# Design review: a nanobody against a Mucorales acetyltransferase domain protein

The target is a maltose/galactoside acetyltransferase domain-containing protein from Mucorales.

Target sequence: MPTEKEKMLSGETYIPWDEELTADRDRAEVLQNELNEAKTREAQKKAAQRLFGHFGKNSHLRPNFRCDYGYNIFIGDDVDINYDCTFLDVGKVTIGDRTLFGPGVHIYSVNHPLDPEERRKAPVEYGKNVSIGHDVWIGGRVTICPGVSIGNGVTVGAGSLVTKDVPDNVLVVGSPAKIVKSFNKKE

Starting nanobody, numbered sequentially along the chain: QVQLVESGGGLVQAGGSLRLSCAASGFTVSDYAMAWFRRAPGKEREFVAAITWDGDITYYTDSVKGRFTISRDHAKNTVSLQMNSLRPEDTAVYYCARSPSGSGLIEVEDYAYWGQGTRVTVSA

The predicted pose of the binder on its target:
Amino acid sequence: MPTEKEKMLSGETYIPWDEELTADRDRAEVLQNELNEAKTREAQKKAAQRLFGHFGKNSHLRPNFRCDYGYNIFIGDDVDINYDCTFLDVGKVTIGDRTLFGPGVHIYSVNHPLDPEERRKAPVEYGKNVSIGHDVWIGGRVTICPGVSIGNGVTVGAGSLVTKDVPDNVLVVGSPAKIVKSFNKKE
Amino acid sequence: QVQLVESGGGLVQAGGSLRLSCAASGFTVSDYAMAWFRRAPGKEREFVAAITWDGDITYYTDSVKGRFTISRDHAKNTVSLQMNSLRPEDTAVYYCARSPSGSGLIEVEDYAYWGQGTRVTVSA
């Protein structure tokens, strides 16, 4: 029989009040508080390495960062995460190298059924992974919805709501976000 | 009950190779970050290698980079350490450890689940 952690990690529906998963969230809360209170780059790096599934070289965050588990977040090298970002990581969140986040960015990788009757019958959750490529700039107050893949070299305008996949080398803006420019260099 | 059992240690000449194995029971190795530590005679345990729960990302202490490879086998529920180009300073008891979660940790104090260790001796 798969555990609730095994179900969560595989993207299946799972019971979030499971004892192991509750302990994992409690651990993540302690570690994100340590991350947010870190007074040196070295202390931040150590807290981030304990919290995240991967924390790449020369990456850093500004307080106050929030997440559910931490270990489902994989952050590449040279990533900057500005103030007050929240990555809900029931699904895996993967961030490529040299990607920049403005303040107040929200990544949601968790879903519930849309139909209220279905939610009432079965109060379960499931994850949908979010991936963000390398050399991306996510503007402040952007929201990224569950299951979205953002390609490489993308710029997302501040305040945008990203509900669908974004191909490489474009500028998207708006709520919902739409492509407004291509940076392709196939000259 | 969580158990970790290391094997594959032994005596080898400098420049040689060994493959260590860690058999896990009571949990699924691909749900947790796993690590190898070592303890040289008269010294404290030191970090050697770790692998994240998603097996694409590995960490190594500087002295073993390029020579050691950590991997896992989901079907056998094992973690392995391939040690190539062995040096006398690699002589130690090698320990398999499980992190408390999916995060890759490098400090001895962060681990609560340990194997008994397997001895590696590298002669000049």
């Amino acid at each position: 029989m798969p555990t609730e952690k095994e179900k969560m990690l595989s993207g299946e529906t799972y019971i979030p009040w499971d004892e192991e998963l509750t302990a994992d969230r409690d651990r993540a809360e302690v570690l994100q508080n340590e991350l947010n209170e870190a007074k040196t780059r070295e202390a931040q790096k150590k807290a981030a390495q304990r919290l995240f599934g991967h924390f790449g070289k020369n990456s850093h965050l500004r307080p106050n960062f929030r997440c559910d588990y931490g270990y489902n977040i994989f952050i590449g090298d040279d990533v900057d995460i500005n103030y007050d970002c929240t990555f809900l990581d029931v699904g895996k969140v993967t961030i490529g190298d040299r990607t920049l986040f403005g303040p107040g960015v929200h990544i949601y990788s968790v879903n519930h059924p849309l139909d209220p009757e279905e939610r009432r019958k079965a109060p379960v959750e499931y994850g949908k992974n979010v991936s963000i490529g390398h050399d991306v700039w996510i503007g402040g107050r952007v929201t990224i919805c569950p299951g979205v893949s953002i390609g490489n070299g993308v710029t997302v305008g501040a305040g945008s709501l990203v509900t669908k996949d974004v191909p490489d080398n474009v500028l998207v803006v708006g709520s919902p976000a739409k492509i407004v420019k291509s940076f392709n260099k196939k000259e | 009950q969580v158990q970790l059992v290391e094997s594959g240690g032994g005596l080898v000449q400098a420049g040689g190779s060994l493959r260590l194995s860690c058999a896990a029971s009571g949990f699924t190795v691909s749900d947790y970050a796993m690590a190898w530590f070592r303890r040289a005679p008269g010294k404290e345990r030191e970090f050697v290698a770790a692998i994240t729960w998603d097996g694409d990302i590995t960490y190594y202490t500087d002295s073993v980079k390029g020579r050691f490879t950590i991997s896992r086998d989901h079907a056998k529920n094992t973690v392995s350490l391939q040690m190539n180009s062995l040096r006398p300073e690699d002589t130690a008891v090698y320990y398999c450890a499980r992190s408390p979660s999916g995060s890759g940790l490098i400090e001895v104090e962060d681990y609560a689940y340990w194997g008994q260790g397997t001895r590696v001796t590298v002669s000049a």

All structures and binding effects described here are computed predictions, not laboratory measurements.

## 1. Position 110

The first substitution is D to Y at position 110, in the binder's CDR3, and predicted affinity is far lower. In the starting design, D110 forms a salt bridge with target R50, which neutral tyrosine cannot do. The variant cannot be placed reliably on the target, so the lost charge pair is a likely cause but only an inferred one. The starting design remains the parent, the best design so far.

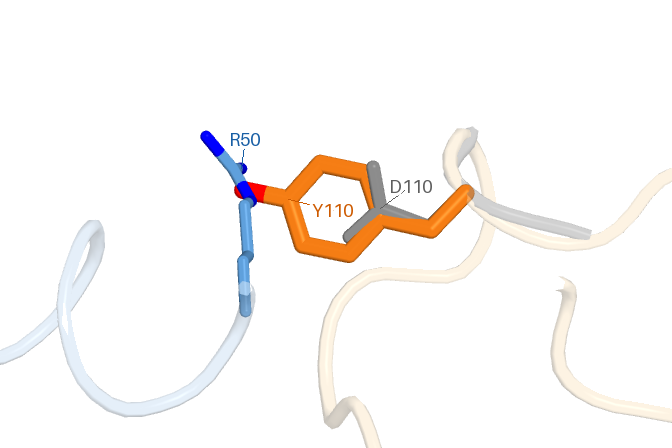
D to Y at position 110, overlaid on the parent's pose near target R50, with the old side chain gray, the new one orange and target residues blue. These views use one predicted model apiece and draw its polar contacts as dashes; the text counts only contacts that most of the models share.

## 2. Positions 102 and 103

Combining G to M at position 102 with S to E at position 103 gives much lower predicted affinity. In the parent's CDR3, G102 lightly brushes target K5, G53 and Y71, while S103 hydrogen-bonds to the target backbone at R50, L51 and F52. A loop lying this close may have no room for long side chains. The variant has no dependable modelled pose, however, and neither substitution can be blamed alone.

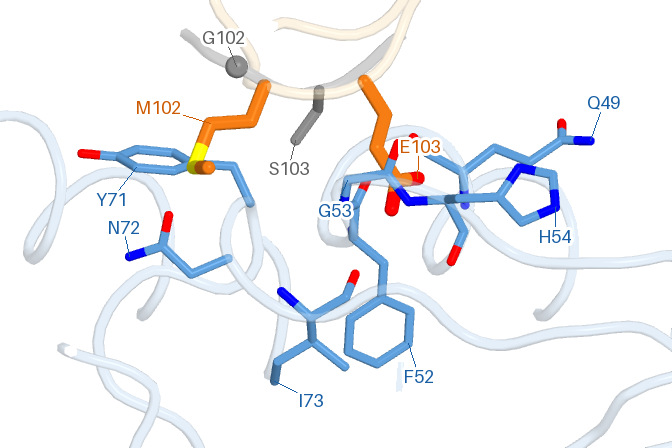
G to M at position 102 and S to E at position 103, overlaid on the parent's pose near target F52, G53, H54 and Y71.

## 3. Position 57

With I to Y at position 57, in CDR2, predicted affinity is far higher. Both side chains rest against target H54 and F74, so the gain involves no new partner. A flat ring probably fits these aromatic neighbours better than branched isoleucine does. This variant becomes the parent.

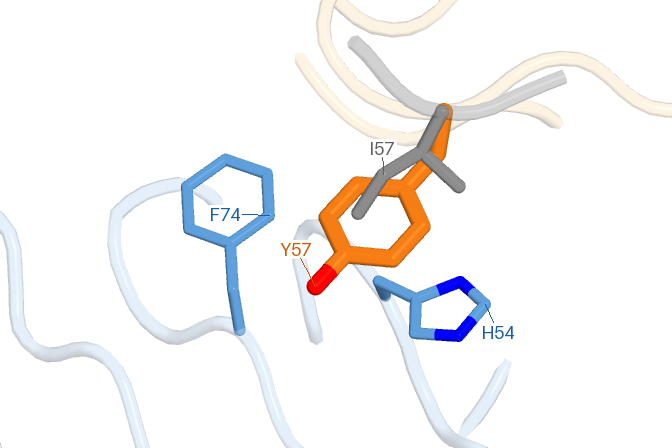
I to Y at position 57, beside target H54 and F74.

## 4. Positions 54 and 57

This trial pairs D to F at position 54 with Y to W at position 57, and predicted affinity is lower. Binder F54 still lies against target F74 and K92, but the salt bridges to K92 from binder D54 and D56 are gone. W57 keeps the tyrosine's partners and adds a hydrogen bond to target H54. The lost charge pairing may outweigh that addition, although the two effects are not separated.

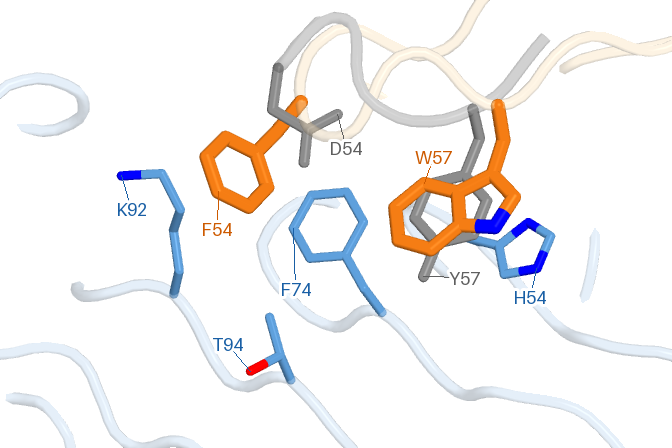
D to F at position 54 and Y to W at position 57, with target H54, F74, K92 and T94.

## 5. Position 53

Substituting W to M at position 53 lowers predicted affinity sharply. The parent's W53 sits against target L9, Y71 and F74 and hydrogen-bonds to the Y71 backbone. Methionine reaches target L9, Y71 and N72 but loses F74 and the hydrogen bond, and binder D54 also loses its packing against target F74 and K92. The broad, rigid indole seems to both anchor CDR2 and position its neighbour.

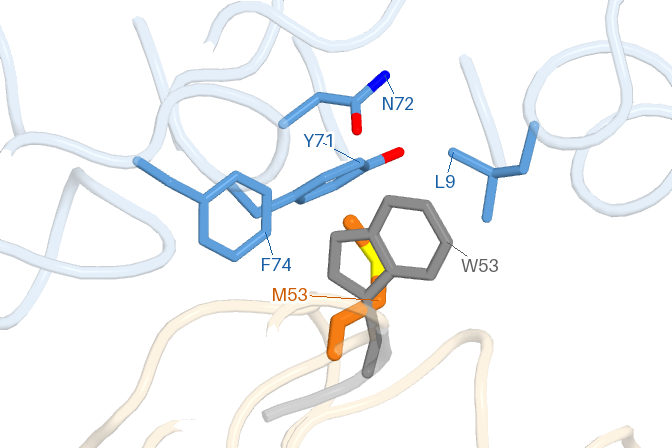
W to M at position 53, among target L9, Y71, N72 and F74.

## 6. Position 54

For D to H at position 54, predicted affinity is far below the parent's. Aspartate fits against target F74 and K92 and pairs with the lysine's charge. The largely neutral histidine only grazes K92, and binder D56 loses its salt bridge too. Together with trial 4, this suggests that target K92 favors an acidic partner here.

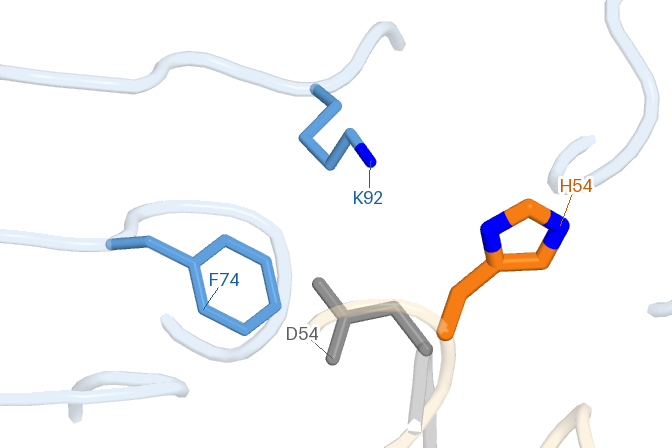
D to H at binder position 54, near target F74 and K92.

## 7. Positions 31 and 32

In CDR1, D to H at position 31 and Y to E at position 32 together make predicted affinity much lower. H31 keeps contact with target E6 and L9 while removing a negative charge beside E6. The parent's Y32 leans on target K5 and hydrogen-bonds to target E20, whereas E32 forms a salt bridge with K5 but brings its charge close to E20. That repulsion and the missing ring plausibly cost more than the bridge returns, though neither substitution is tested alone.

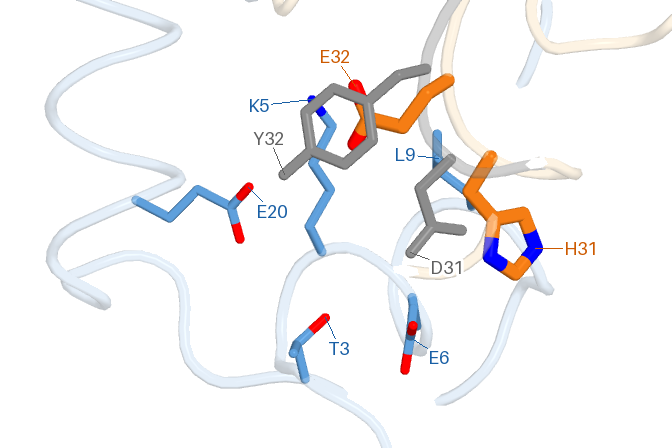
D to H at position 31 and Y to E at position 32, with target K5, E6, L9 and E20.

## 8. Position 59

Y to R at position 59 leaves predicted affinity lower. The tyrosine lies against target H54 and hydrogen-bonds to it, while arginine gives this up for a marginal contact with target Q49. A new hydrogen bond from binder W53 to target N72 apparently does not make up for leaving H54.

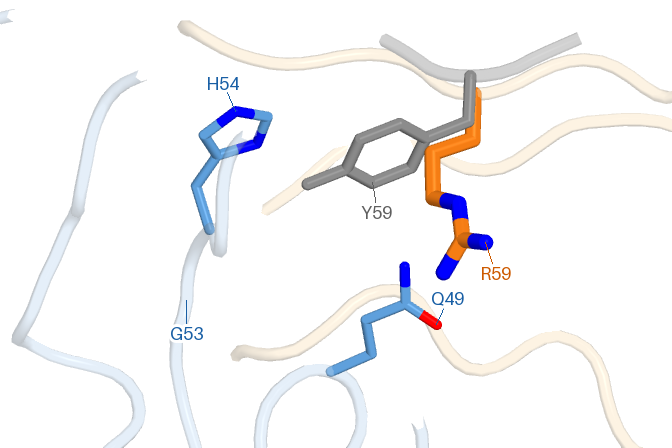
Y to R at position 59, near target Q49, G53 and H54.

## 9. Positions 31 and 100

When D to A at position 31 accompanies P to I at position 100, predicted affinity is higher. A31 only skims target K5, E6 and L9, but it no longer holds an acid next to E6. In CDR3, proline has little contact with target D24 and R27, whereas isoleucine settles against R27. Relief of repulsion, added packing or both may account for the gain. Both substitutions join Y57 in the new parent.

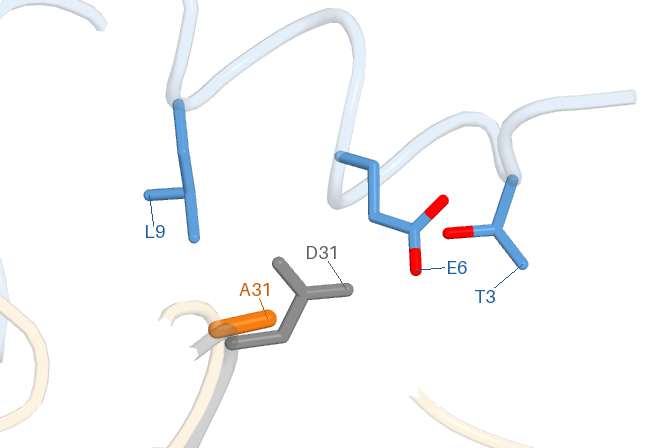
D to A at position 31, near target T3, E6 and L9.

## 10. Position 101

The substitution S to I at position 101 results in lower predicted affinity. Serine hydrogen-bonds to target R27 and touches target Y71. Isoleucine makes nonpolar contact with target D24, R27 and Y71 but cannot keep the hydrogen bond. Beside these charged residues, a small hydroxyl appears to be worth more than added hydrocarbon.

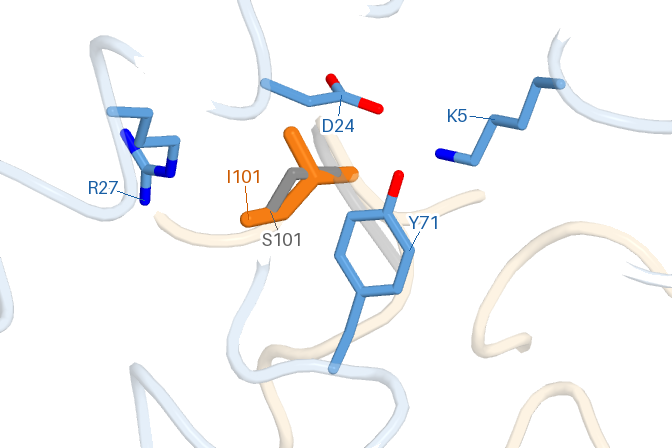
S to I at position 101, with target K5, D24, R27 and Y71.

## 11. Positions 28 and 59

After T to R at position 28 and Y to H at position 59, predicted affinity is essentially unchanged. R28 stays against target E6 without threonine's hydrogen bond, and H59 keeps a hydrogen bond to target H54 without tyrosine's packing. Binder S103 gains contact with target Y71 and loses its bond to the target F52 backbone. The substitutions may each be tolerated or may offset one another, and neither is carried forward.

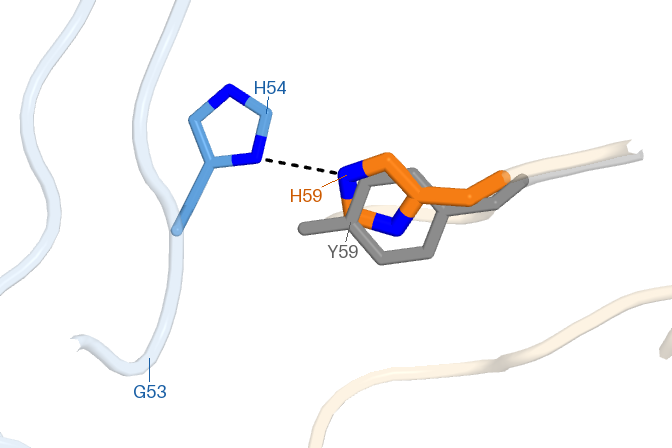
Y to H at position 59, beside target G53 and H54.

## 12. Position 102

Made alone, G to I at position 102 gives far lower predicted affinity. The parent's glycine has only faint contact with target K5 and Y71, and the variant's placement is too uncertain to assign contacts. Glycine probably matters for its small size or for the backbone angles it allows, either of which would also fit trial 2.

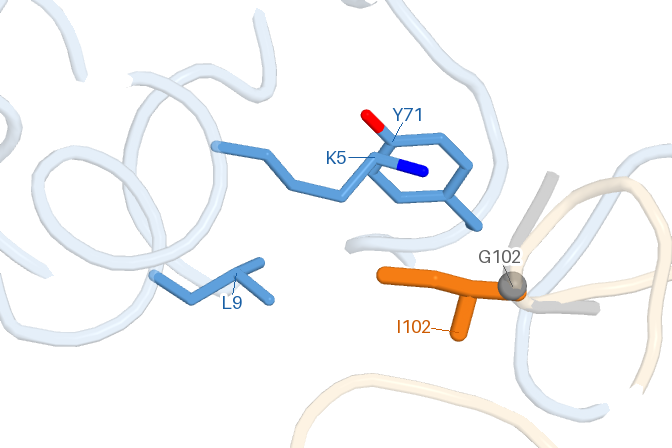
G to I at position 102, near target K5, L9 and Y71.

## 13. Position 105

L to W at position 105 leaves predicted affinity about the same. Leucine rests on target Q49 and R50, while tryptophan keeps Q49, adds a hydrogen bond to it and loses R50. Binder S103 exchanges contacts as in trial 11. The gains and losses seem to balance, and the parent keeps L105.

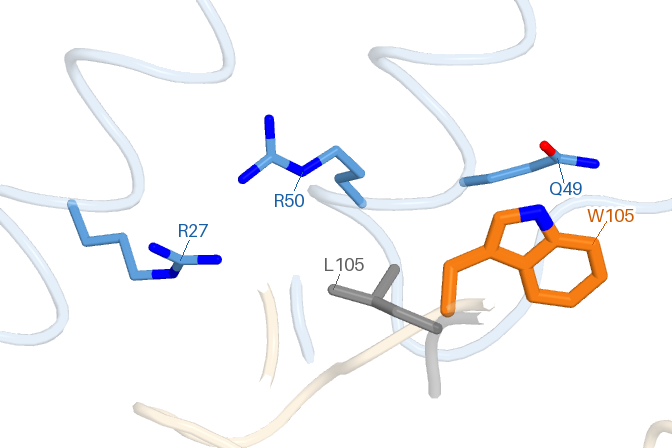
L to W at position 105, with target R27, Q49 and R50.

## 14. Position 57

With Y to L at position 57, predicted affinity is lower. Leucine holds on to target H54 but no longer reaches target F74. Binder D54 also loses its packing against target K92, and binder S103 again trades its F52 bond for contact with Y71. Like the starting isoleucine, leucine is aliphatic, which supports the idea that this site prefers a ring.

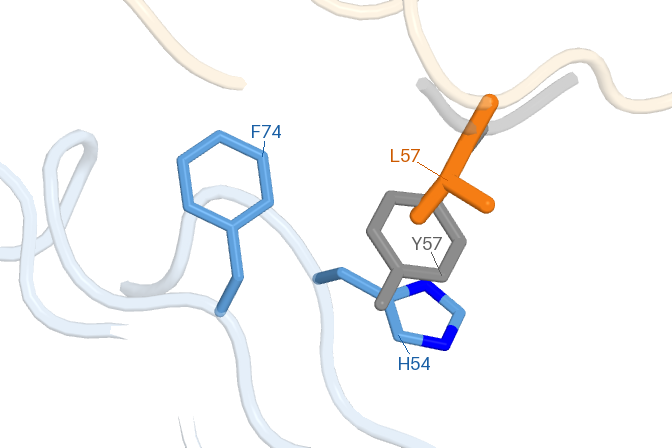
Y to L at position 57, beside target H54 and F74.

## 15. Positions 32 and 101

Here Y to E at position 32 comes with S to G at position 101, and predicted affinity is much lower. E32 again pairs with target K5 while sitting near the like charge of target E20. G101 loses the hydrogen bond to target R27, and binder W53 loses its packing against target Y71. CDR3 also changes its bonds to the target backbone: G102 gains R50, and S103 gains G53 but loses L51 and F52. E32 is suspect because it also appears in trial 7, but the loop changes could contribute.

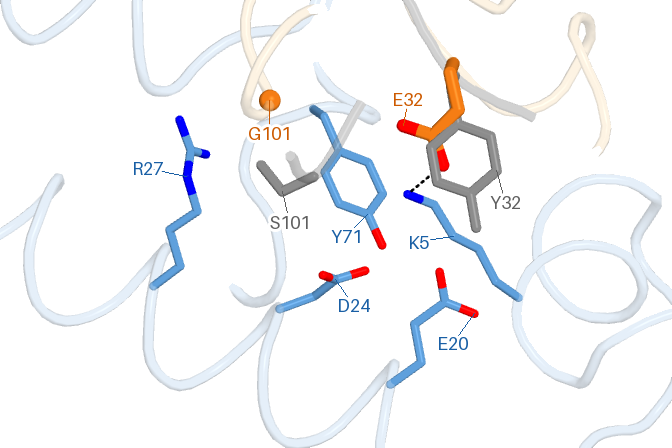
Y to E at position 32 and S to G at position 101, with target K5, E20, D24, R27 and Y71.

## 16. Position 105

For L to I at position 105, predicted affinity is comparable to the parent's. Isoleucine gives up leucine's packing against target Q49 and R50 and only brushes Q49 and G53. Binder S103 gains a hydrogen bond to target R27 and contact with target Y71, while losing its F52 bond. Along with trial 13, this suggests a tolerant position, and the parent stands.

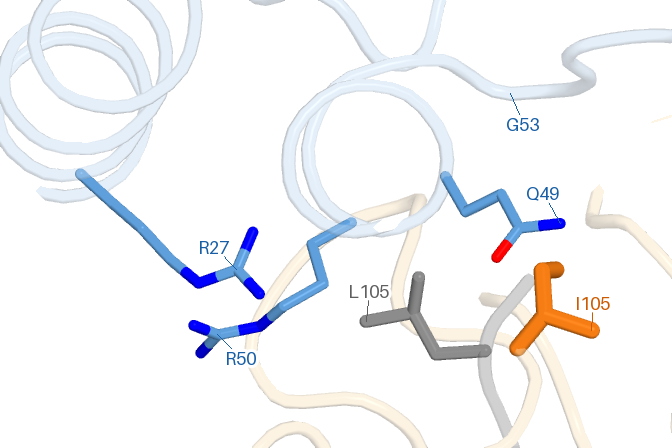
L to I at position 105, near target R27, Q49, R50 and G53.

## 17. Position 57

Y to H at position 57 makes little difference to predicted affinity. Histidine contacts target H54 but not target F74, and binder S103 shifts as in trial 14. Leucine also loses F74 and does lower predicted affinity, so that contact alone does not explain the results. A flat aromatic ring next to target H54 may matter more. The parent retains Y57.

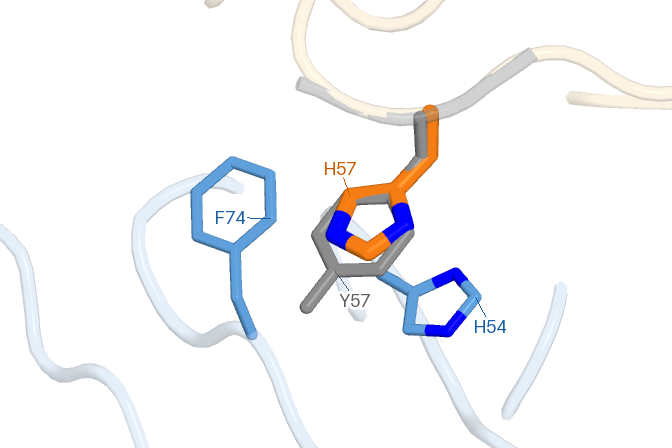
Y to H at position 57, beside target H54 and F74.

## 18. Positions 57 and 102

Pairing Y to R at position 57 with G to V at position 102 yields far lower predicted affinity. The variant replaces both the ring that meets target H54 and F74 and the glycine near target K5 and Y71, and no trustworthy complex emerges. Trial 12 suggests that a branched residue at 102 could be enough to cause the drop, leaving the arginine's share unknown.

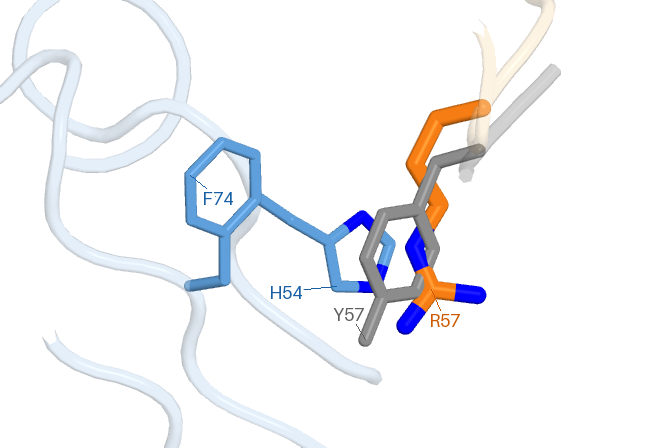
Y to R at position 57, with target H54 and F74.

## The resulting design and what the target favors

The best design overall is the parent from trial 9, with far higher predicted affinity than the start and a confidently modelled interface. It carries D to A at position 31, I to Y at position 57 and P to I at position 100.

Final sequence: QVQLVESGGGLVQAGGSLRLSCAASGFTVSAYAMAWFRRAPGKEREFVAAITWDGDYTYYTDSVKGRFTISRDHAKNTVSLQMNSLRPEDTAVYYCARSISGSGLIEVEDYAYWGQGTRVTVSA

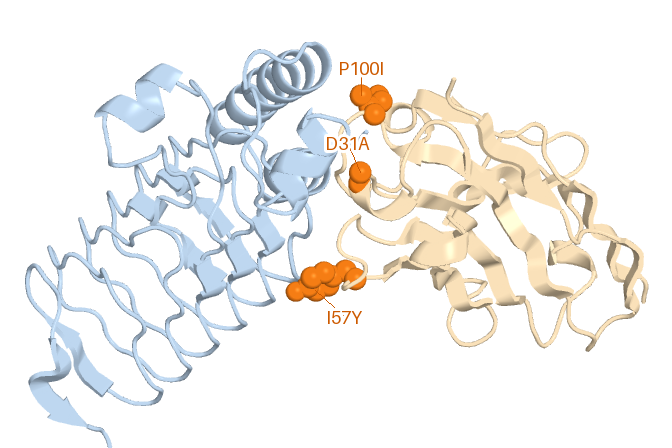
The final complex, with the target pale blue, the binder pale orange and the side chains that differ from the start as orange spheres.

The predictions favor an aromatic and acidic CDR2. Binder W53 covers target L9, Y71, N72 and F74 and bonds to the Y71 backbone, while binder D54 and D56 pair with target K92. Position 57 does best with a ring against target H54, either tyrosine or histidine. Position 59 appears to need a side chain that hydrogen-bonds to the same target residue.

In CDR3, they favor small residues where the loop runs close to the target: S101 bonding to target R27, glycine at 102, and S103 along the target backbone around R50 and L51. Binder D110 supplies the opposite charge for target R50, and position 105 accepts leucine, isoleucine or tryptophan. In CDR1, Y32 suits target K5 and E20, and A31 is favored in combination with CDR3's I100.

The predictions argue against adding bulk at 102, replacing W53 with methionine, removing the acids at 54 or 110, and using aliphatic residues at 57, arginine at 59 or isoleucine at 101. Acidic side chains near target E6 or E20 also look best avoided, although that inference rests on paired substitutions.